Mutants of a nanobody designed against an Aurantimonas PilZ domain-containing protein

The target was a PilZ domain-containing protein from Aurantimonas, possibly a single domain of it.

Target sequence: MTMHSTSPRAENRMVPRRRTRIQPVKIVTLERTFLEDGTAIDRSSKGARIGRYAARRLPAQIELFDEVDRTFQAGTLVWTRGLQIGLRFTGPVIAANRAEILRLTGRYYAIAD

Starting nanobody, numbered sequentially along the chain: DVQLVESGGGLVQPGGSLRLSCAASGRPFSSLSFGWFRQAPGKAREFVVAILPDGDTLDAVSLEGRFTISRDNAKNTVYLQINSLRPEDTAVYYCASPPDGGGLFEFLFHENLYWGQGTLVTVSS

Folding the sequences together gives this model.
């Protein structure tokens, strides 16, 4: 009773890349002390473009805490564009432990789970 | 492919100003991003500033607004204005451009860039 069809592969040689999902992140020190909230606009395995909500000075080296994946990744700030920064990752993705998650992800959401 | 030729380097006094030029050819100029990099003797090449096709700039976090990029689409030329020159600005300055009008990650990683041959700036009293 199962019907099969072969779908043609879609090939897009040149398509402008658009962000399909805004990703909430936190910017923290290398000691994982909170600095500010942010939004990952674009990401790759090697770096990210981060939207900020404030223009206060940041250390040249930071960690990015991904609020969805619950991970840290160290990086160096390279460029600014208004409230956007370009971050080059310098270390591996590291899973946050339970204490770090509770400290960084907002208390009221942690209660619901 | 993009060809890039820098000019305007030379010997300048501390506190002075200098404008470097980068002539570009090979692809439609107005659709390209351009960046300036510099390399001091014995040091790694570092990002200075970039301009996107829409005119927005990417500014190096480590540099204090003394570097201004601009573009003249009619002359297919990109400029770097350097003000308040200091001895530590002594370097070979390179123009760079990504092949497909990107820039956000290419200038971040120093990858997939066409490069000019560079122009030497020496700041000496």
């Amino acid at each position: 009773m199962t019907m099969h069809s072969t779908s043609p592969r879609a090939e897009n040689r040149m398509v402008p890349r658009r962000r399909t999902r805004i990703q909430p992140v936190k910017i923290v020190t290398l000691e994982r002390t909170f600095l500010e909230d942010g939004t990952a606009i674009d990401r790759s395995s090697k770096g990210a473009r981060i939207g900020r909500y404030a223009a206060r000075r940041l250390p040249a080296q930071i960690e990015l805490f991904d609020e969805v994946d619950r991970t840290f990744q160290a990086g160096t700030l390279v460029w600014t564009r208004g409230l956007q920064i370009g971050l080059r990752f310098t270390g591996p993705v590291i899973a946050a432990n339970r204490a770090e998650i509770l400290r960084l992800t907002g208390r009221y959401y942690a209660i619901a789970d | 492919d993009v060809q890039l030729v820098e000019s305007g380097g030379g010997l300048v006094q501390p506190g002075g100003s200098l404008r470097l030029s980068c002539a570009a050819s090979g692809r439609p100029f107005s659709s390209l991003s351009f960046g300036w990099f510099r390399q001091a003797p014995g040091k790694a090449r570092e990002f200075v500033v970039a301009i996107l096709p829409d005119g927005d700039t990417l500014d190096a976090v480590s540099l204090e607004g003394r570097f201004t990029i601009s573009r003249d689409n009619a002359k297919n030329t990109v400029y770097l204005q350097i003000n308040s020159l200091r001895p530590e600005d002594t370097a070979v300055y390179y123009c760079a451009s990504p092949p497909d009008g990107g820039g956000l990650f290419e200038f971040l990683f120093h990858e997939n860039l066409y490069w000019g041959q560079g122009t030497l700036v020496t700041v000496s009293s």

All complexes were computer models, and the binding outcomes were predicted from them rather than measured.

The first mutant had phenylalanine in place of Leu52, serine in place of Thr57 and methionine in place of Leu104. Leu52 had packed against target Arg81, Thr57 had grazed Thr80 and Arg81, and Leu104 had contacted Arg49 and Trp79. After these mutations, predicted affinity was much lower. The binder shifted, and although Met104 kept the old contacts, Phe52 only brushed Arg81, suggesting that a ring fitted poorly there.

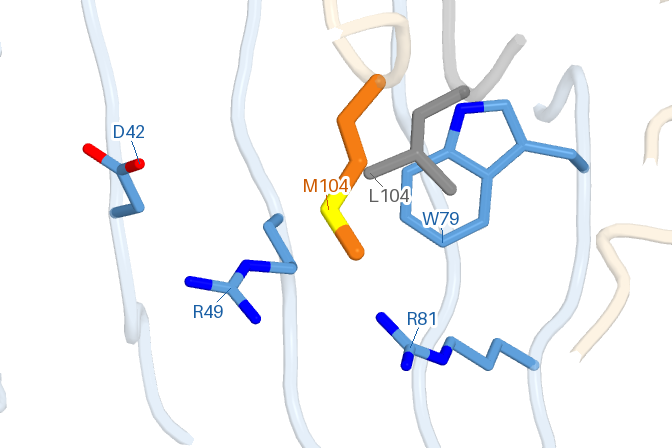
Methionine (orange) in place of Leu104 (gray), with target Asp42, Arg49, Trp79 and Arg81 (blue). The close-ups each come from a single predicted structure, whose polar contacts are dashed; the text goes by what most predictions agree on, which may be fewer bonds.

The starting design remained the current lead and received serine in place of Leu52, tyrosine in place of Phe105 and aspartate in place of Glu111. The original residues had met target Arg81, Asp42 and Ala48, and Lys46, respectively. The modeled interaction was greatly weakened. No reliable pose emerged, though shorter side chains at 52 and 111 may have fallen short of their partners.

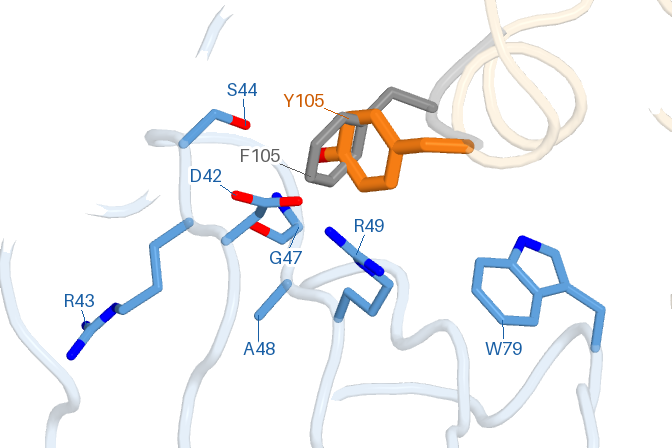
Tyrosine in place of Phe105, overlaid on the earlier pose, with target Asp42, Ser44 and Ala48.

Next came methionine in place of Leu58 and glycine in place of both Phe105 and Leu108. Leu58 had lain against target Trp79 and Arg81, Phe105 against Asp42 and Ala48, and Leu108 against Val78, Trp79 and Gly86 through Arg88. These mutations were expected to make binding far weaker. The complex became uncertain, plausibly because the glycines removed hydrophobic surface and loosened CDR3.

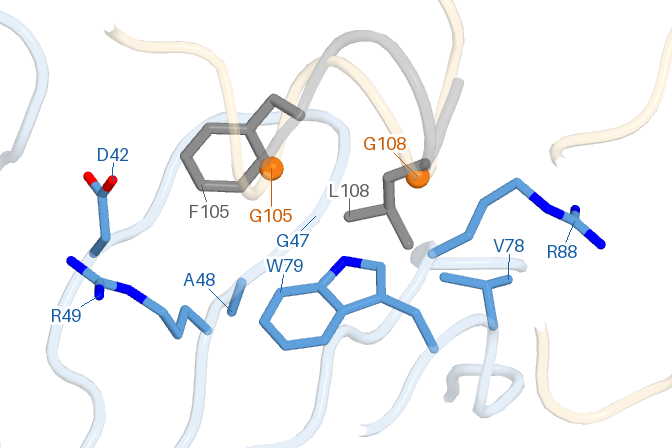
Glycine in place of Leu108 and Phe105, with target Asp42, Ala48, Val78 and Trp79.

Another mutant had tyrosine in place of Asp54, serine in place of Asp59 and glutamate in place of Leu108. Asp54 had formed a salt bridge with target Arg81, Asp59 a backbone hydrogen bond with Thr80, and Leu108 nonpolar contacts around Val78. All told, it was predicted to bind far more weakly. It found no dependable pose, perhaps from losing an ion pair while placing a charge against nonpolar surface.

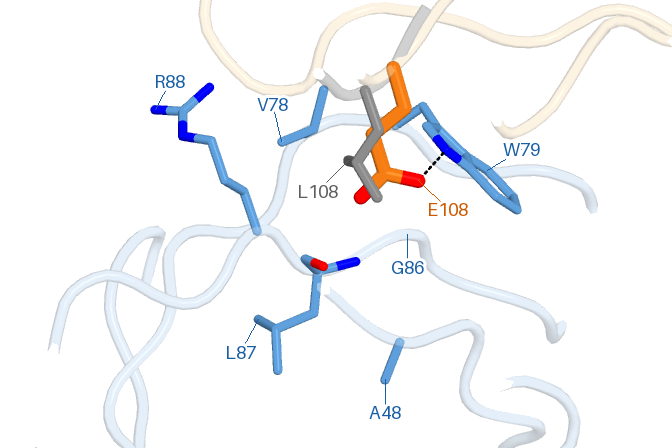
Glutamate in place of Leu108, with target Val78, Trp79 and Arg88.

Glutamate in place of Leu108 was also combined with glutamine in place of Leu104 and leucine in place of Phe105. Both original leucines had touched target Trp79, and Phe105 had touched Asp42 and Ala48. Computed binding deteriorated sharply. The pose was again unresolved, possibly because polar side chains covered the tryptophan poorly.

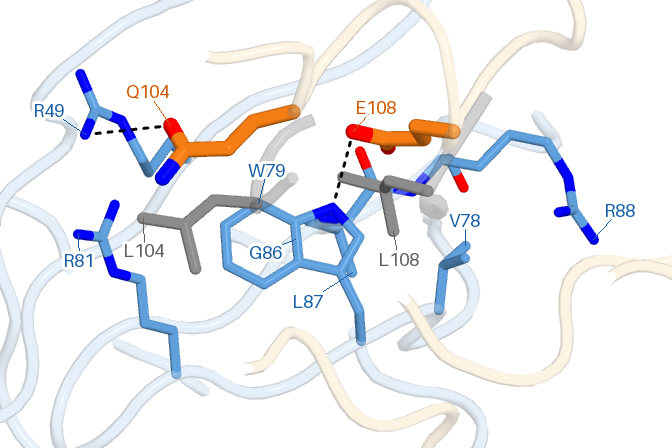
Glutamate in place of Leu108 and glutamine in place of Leu104, with target Arg49, Val78 and Trp79.

The next mutant carried aspartate in place of Pro99, serine in place of Gly101 and proline in place of Leu104. Only Leu104 had held the target, packing on Arg49 and Trp79 with a backbone hydrogen bond to the latter. After these mutations, predicted affinity was higher. Pro104 kept those contacts in a shifted pose, and binder Phe105 reached target Ser44. Proline may have stiffened the loop, although its effect was not isolated. This mutant became the current lead.

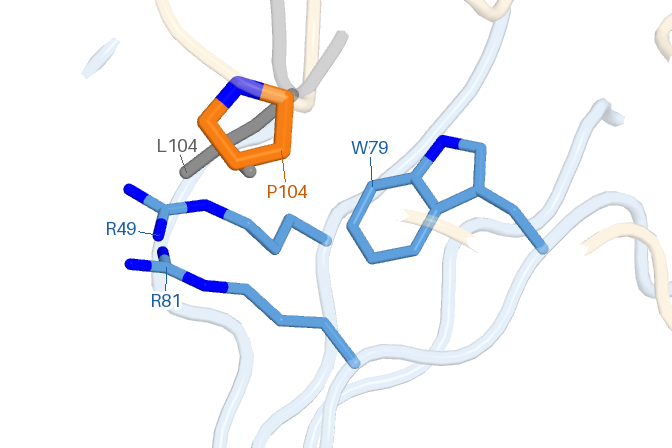
Proline in place of Leu104, the old binder overlaid on the new pose, with target Arg49, Trp79 and Arg81.

The new lead received leucine in place of Phe105, aspartate in place of Glu106 and alanine in place of Leu108. Phe105 had covered target Asp42 through Ser44, Gly47 and Ala48, Glu106 had grazed Arg17, and Leu108 had covered the Val78 patch. The modeled interaction was weakened. Asp106 paired with Arg17, but Leu105 covered less and Ala108 kept only Val78, so lost packing probably outweighed the gain.

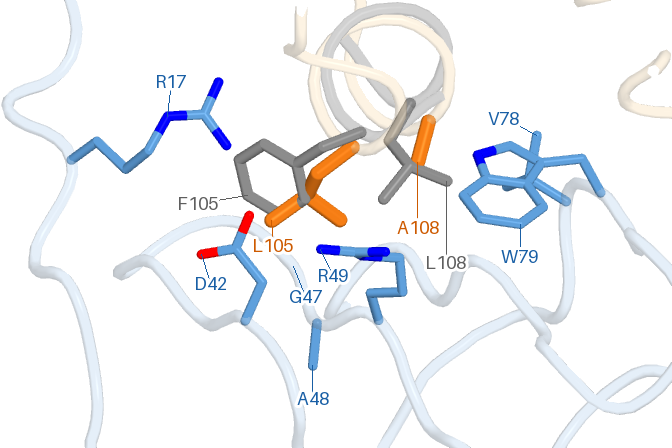
Leucine in place of Phe105 and alanine in place of Leu108, with target Asp42, Ala48 and Val78.

Lysine in place of Asp54 was tested with asparagine in place of Phe109 and serine in place of Asn112. Asp54 had paired with target Arg81, Phe109 had packed on Lys46 and Gly47, and Asn112 had brushed Val15. These mutations were expected to make binding weaker. Lys54 and Ser112 made no lasting contact, and Asn109 retained only Lys46. Reversing the charge beside Arg81 was a likely contributor.

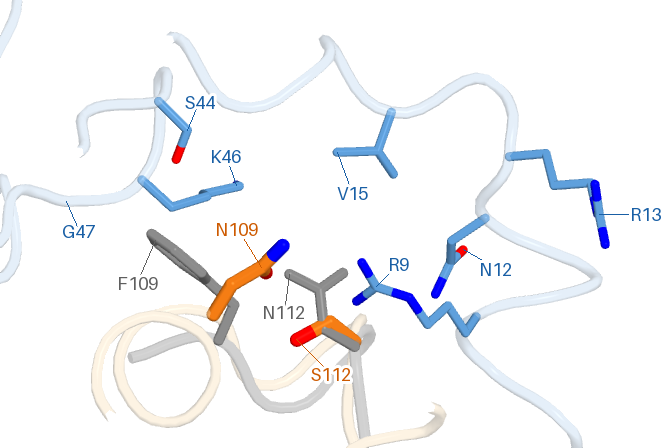
Asparagine in place of Phe109 and serine in place of Asn112, with target Val15, Lys46 and Gly47.

A further mutant had leucine in place of Pro104, tyrosine in place of Asn112 and arginine in place of Tyr114. Pro104 had rested on target Arg49 and Trp79, while the others had skimmed Val15 and Pro8. Overall, it was predicted to bind more weakly. Leu104 kept the proline's contacts, Tyr112 packed on Val15 and Pro16, and Arg114 made no steady contact. These contacts did not explain the decline.

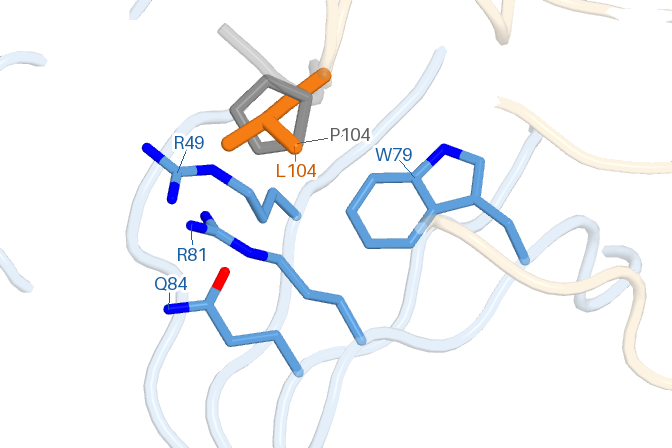
Leucine in place of Pro104, with target Arg49, Trp79 and Arg81.

Leucine in place of Pro104 was then joined by leucine in place of Phe105 and alanine in place of Leu108. The original residues had covered target Arg49 and Trp79, the Asp42 region and the Val78 patch, respectively. Computed binding remained comparable. Side-chain packing on Trp79 was lost, perhaps offset as binder Phe109 packed on target Arg88 and binder Glu111 on target Lys46. The current lead was retained.

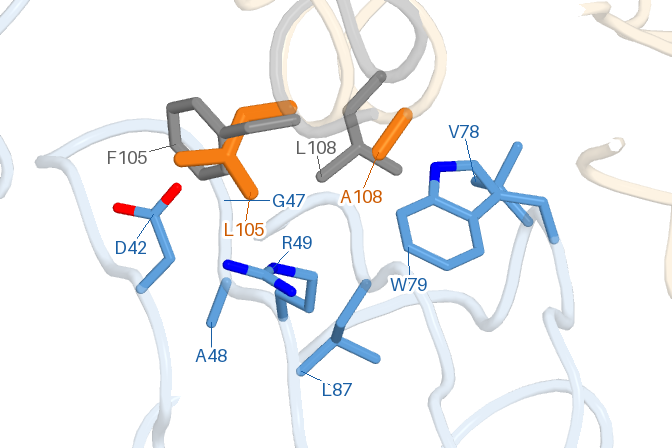
Leucine in place of Phe105 and alanine in place of Leu108, the old binder overlaid on the new pose, with target Asp42, Val78 and Trp79.

Next were valine in place of Phe105, leucine in place of Phe109 and glutamate in place of Tyr114. The phenylalanines had spanned target Asp42 through Ser44 and Lys46 through Ala48, and Tyr114 had grazed Pro8. After these mutations, predicted affinity was lower. The binder moved, Leu109 held only Lys46, and Val105 and Glu114 lost contact. Valine was probably too short to reach the Asp42 surface.

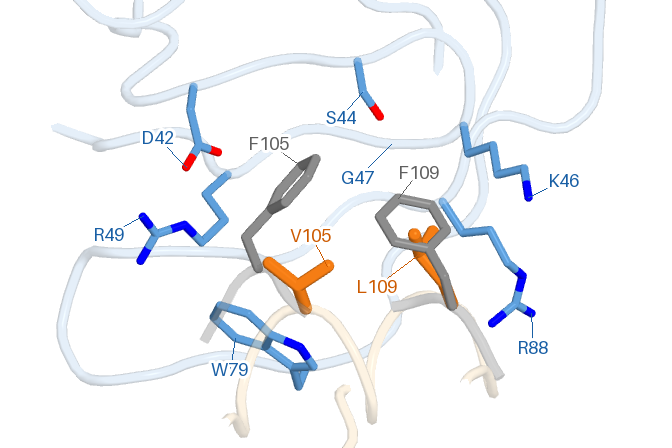
Valine in place of Phe105 and leucine in place of Phe109, with target Asp42, Lys46 and Gly47.

Another mutant carried lysine in place of Asp56, tyrosine in place of Phe107 and lysine in place of Tyr114. Asp56 had formed a salt bridge with target Arg81, while the aromatic residues had made little or no contact. The modeled interaction was weakened. Lys56 lay close to Arg81, and repulsion likely outweighed a new salt bridge between binder Asp100 and target Arg9.

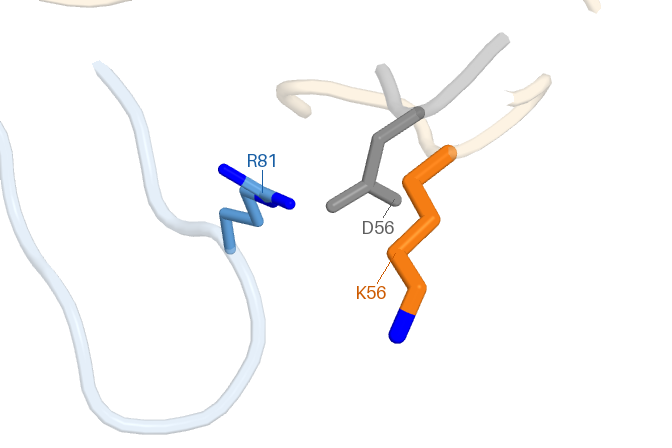
Lysine in place of Asp56, with target Arg81.

Serine in place of both Asp54 and Asp56 was combined with arginine in place of Leu108. The aspartates had paired with target Arg81, and Leu108 had packed around Val78 and Trp79. These mutations were expected to make binding far weaker. No credible pose was found, consistent with removing both salt bridges and forcing a bulky cation onto a nonpolar patch.

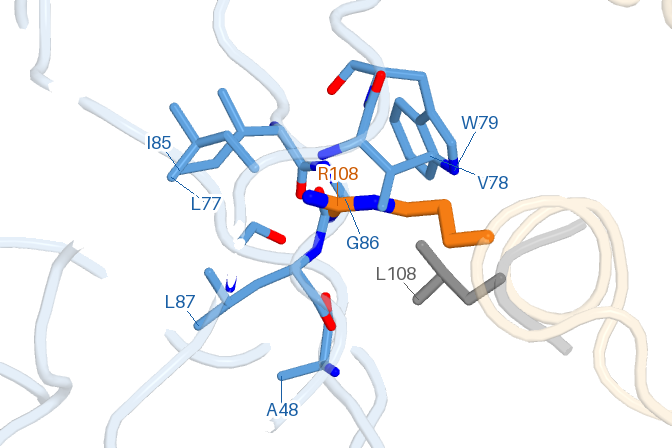
Arginine in place of Leu108, overlaid on the earlier pose, with target Val78, Trp79 and Leu87.

Leucine in place of Phe105 and alanine in place of Leu108 returned, now with isoleucine in place of Phe109. The original residues had covered the target's Asp42 region, its Val78 patch, and Lys46 and Gly47, respectively. All told, this mutant was predicted to bind more strongly. In a shifted pose, Leu105 kept most of its predecessor's contacts, Ala108 touched Gly86 and retained a backbone hydrogen bond to Arg88, and Ile109 held Lys46 and Gly47. Because the same pair at 105 and 108 had not helped in earlier combinations, isoleucine may have let the smaller residues settle together. This became the current lead.

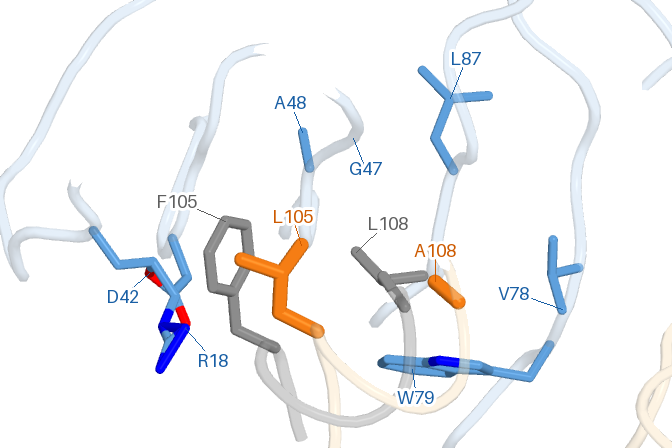
Leucine in place of Phe105 and alanine in place of Leu108, with target Asp42, Gly47, Ala48 and Val78.

That lead received phenylalanine in place of Leu52, lysine in place of Thr57 and glutamate in place of Asp59. Leu52 had packed on target Arg81, Thr57 had grazed Thr80 and Arg81, and Asp59 had bonded to the Thr80 backbone. Computed binding deteriorated. Glu59 preserved that bond, but the pose moved, Phe52 only skimmed Arg81, and binder Asp54 lost its salt bridge. The ring may have disturbed this cluster.

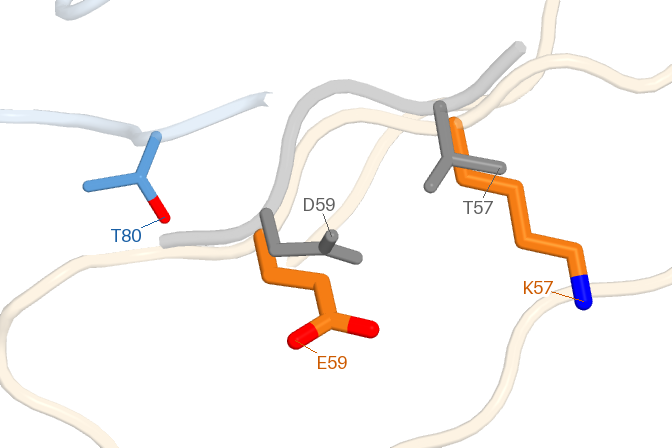
Glutamate in place of Asp59 and lysine in place of Thr57, with target Thr80.

The following mutant had methionine in place of Asp99, tyrosine in place of Leu105, serine in place of Ile109 and tyrosine in place of His110. These had contacted target Pro8, the Asp42 region, Lys46 and Gly47, and Arg88, respectively. After these mutations, predicted affinity was lower. Tyr105 added hydrogen bonds to Ser44 and Gly47, but Met99 disengaged, Ser109 kept only Lys46, and Tyr110 lost the histidine's hydrogen bond. Binder Glu111 also lost its salt bridge to target Lys46, and together these losses probably dominated.

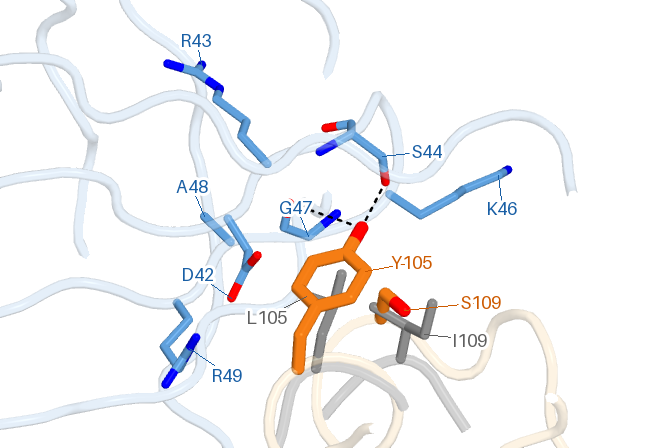
Tyrosine in place of Leu105 and serine in place of Ile109, with target Ser44, Lys46 and Gly47.

Phenylalanine in place of Leu52 was also tested with asparagine in place of Asp99 and arginine in place of Leu105. The original residues had packed on target Arg81, Pro8 and the Asp42 region, respectively. The modeled interaction was greatly weakened. Arg105 formed a salt bridge with Asp42, but Phe52 and Asn99 made no stable contact and binder Asp54 released Arg81. The new ion pair apparently could not make up for these losses.

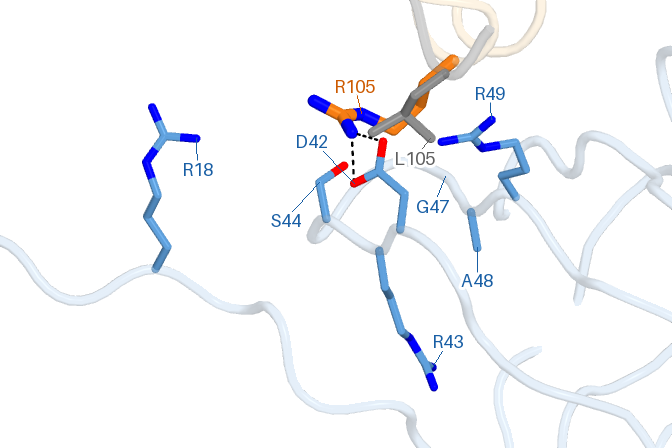
Arginine in place of Leu105, with target Asp42, Ser44 and Gly47.

Another mutant carried leucine in place of both Pro98 and Gly102, serine in place of Gly103 and aspartate in place of Glu106. Only Glu106 had engaged the target, through a salt bridge with Arg18. These mutations were expected to make binding tighter. That bridge disappeared, but Ser103 hydrogen-bonded to Asp42, and binder Ile109 traded target Gly47 for Arg88. The new bond and a less flexible loop may both have helped. This mutant became the current lead.

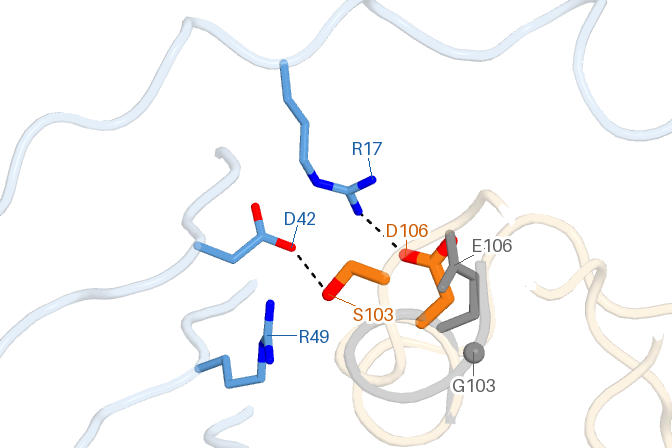
Serine in place of Gly103 and aspartate in place of Glu106, the old binder overlaid on the new pose, with target Arg17, Asp42 and Arg49.

It then received lysine in place of Asp59, leucine in place of Ser103 and asparagine in place of Asp106. Asp59 had bonded to the backbone of target Thr80 and Ser103 to Asp42, while Asp106 had no steady partner. Overall, this mutant was predicted to bind more weakly. Lys59 kept the backbone bond, but Leu103 only packed on Asp42. The missing hydroxyl, or lower net negative charge against an arginine-rich target, could have been responsible.

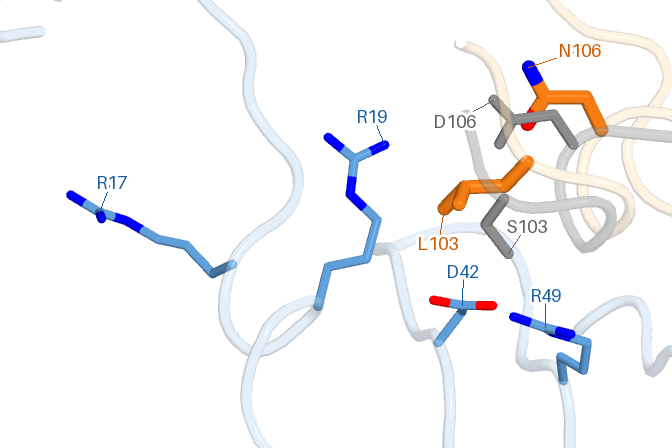
Leucine in place of Ser103 and asparagine in place of Asp106, with target Arg17, Asp42 and Arg49.

The best design overall therefore carried Leu98, Asp99, Ser101, Leu102, Ser103, Pro104, Leu105, Asp106, Ala108 and Ile109, all in CDR3. It had a confidently modeled interface and was predicted to bind far more strongly than the starting nanobody.

Its sequence was: DVQLVESGGGLVQPGGSLRLSCAASGRPFSSLSFGWFRQAPGKAREFVVAILPDGDTLDAVSLEGRFTISRDNAKNTVYLQINSLRPEDTAVYYCASLDDSLSPLDFAIHENLYWGQGTLVTVSS

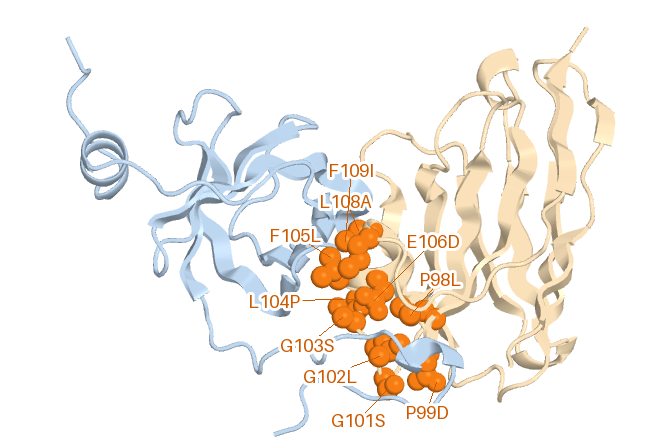
The final complex, with the target pale blue, the binder pale orange and side chains that differ from the start as orange spheres.

The predictions favored a binder that surrounded target Arg81 with aspartates at 54 and 56 and leucines at 52 and 58. Binder Asp59 and Val61 made backbone hydrogen bonds to target Thr80 and Val78, while binder Phe47 and Val61 packed on Val78 and Trp79. In CDR3, the models favored a small hydrogen-bonding residue at 103 for target Asp42, proline at 104 against Arg49 and Trp79, and a hydrophobic residue longer than valine at 105. Leucine there worked best together with alanine at 108, near target Val78, and isoleucine at 109, against Lys46 and Arg88. Binder Glu111 supplied an acidic partner for Lys46.

The predictions disfavored phenylalanine or serine at 52, loss or reversal of charge at 54 and 56, glycine or charged residues at 108, and polar residues at 109. Because every mutant combined several mutations, these preferences remained inferences rather than isolated effects.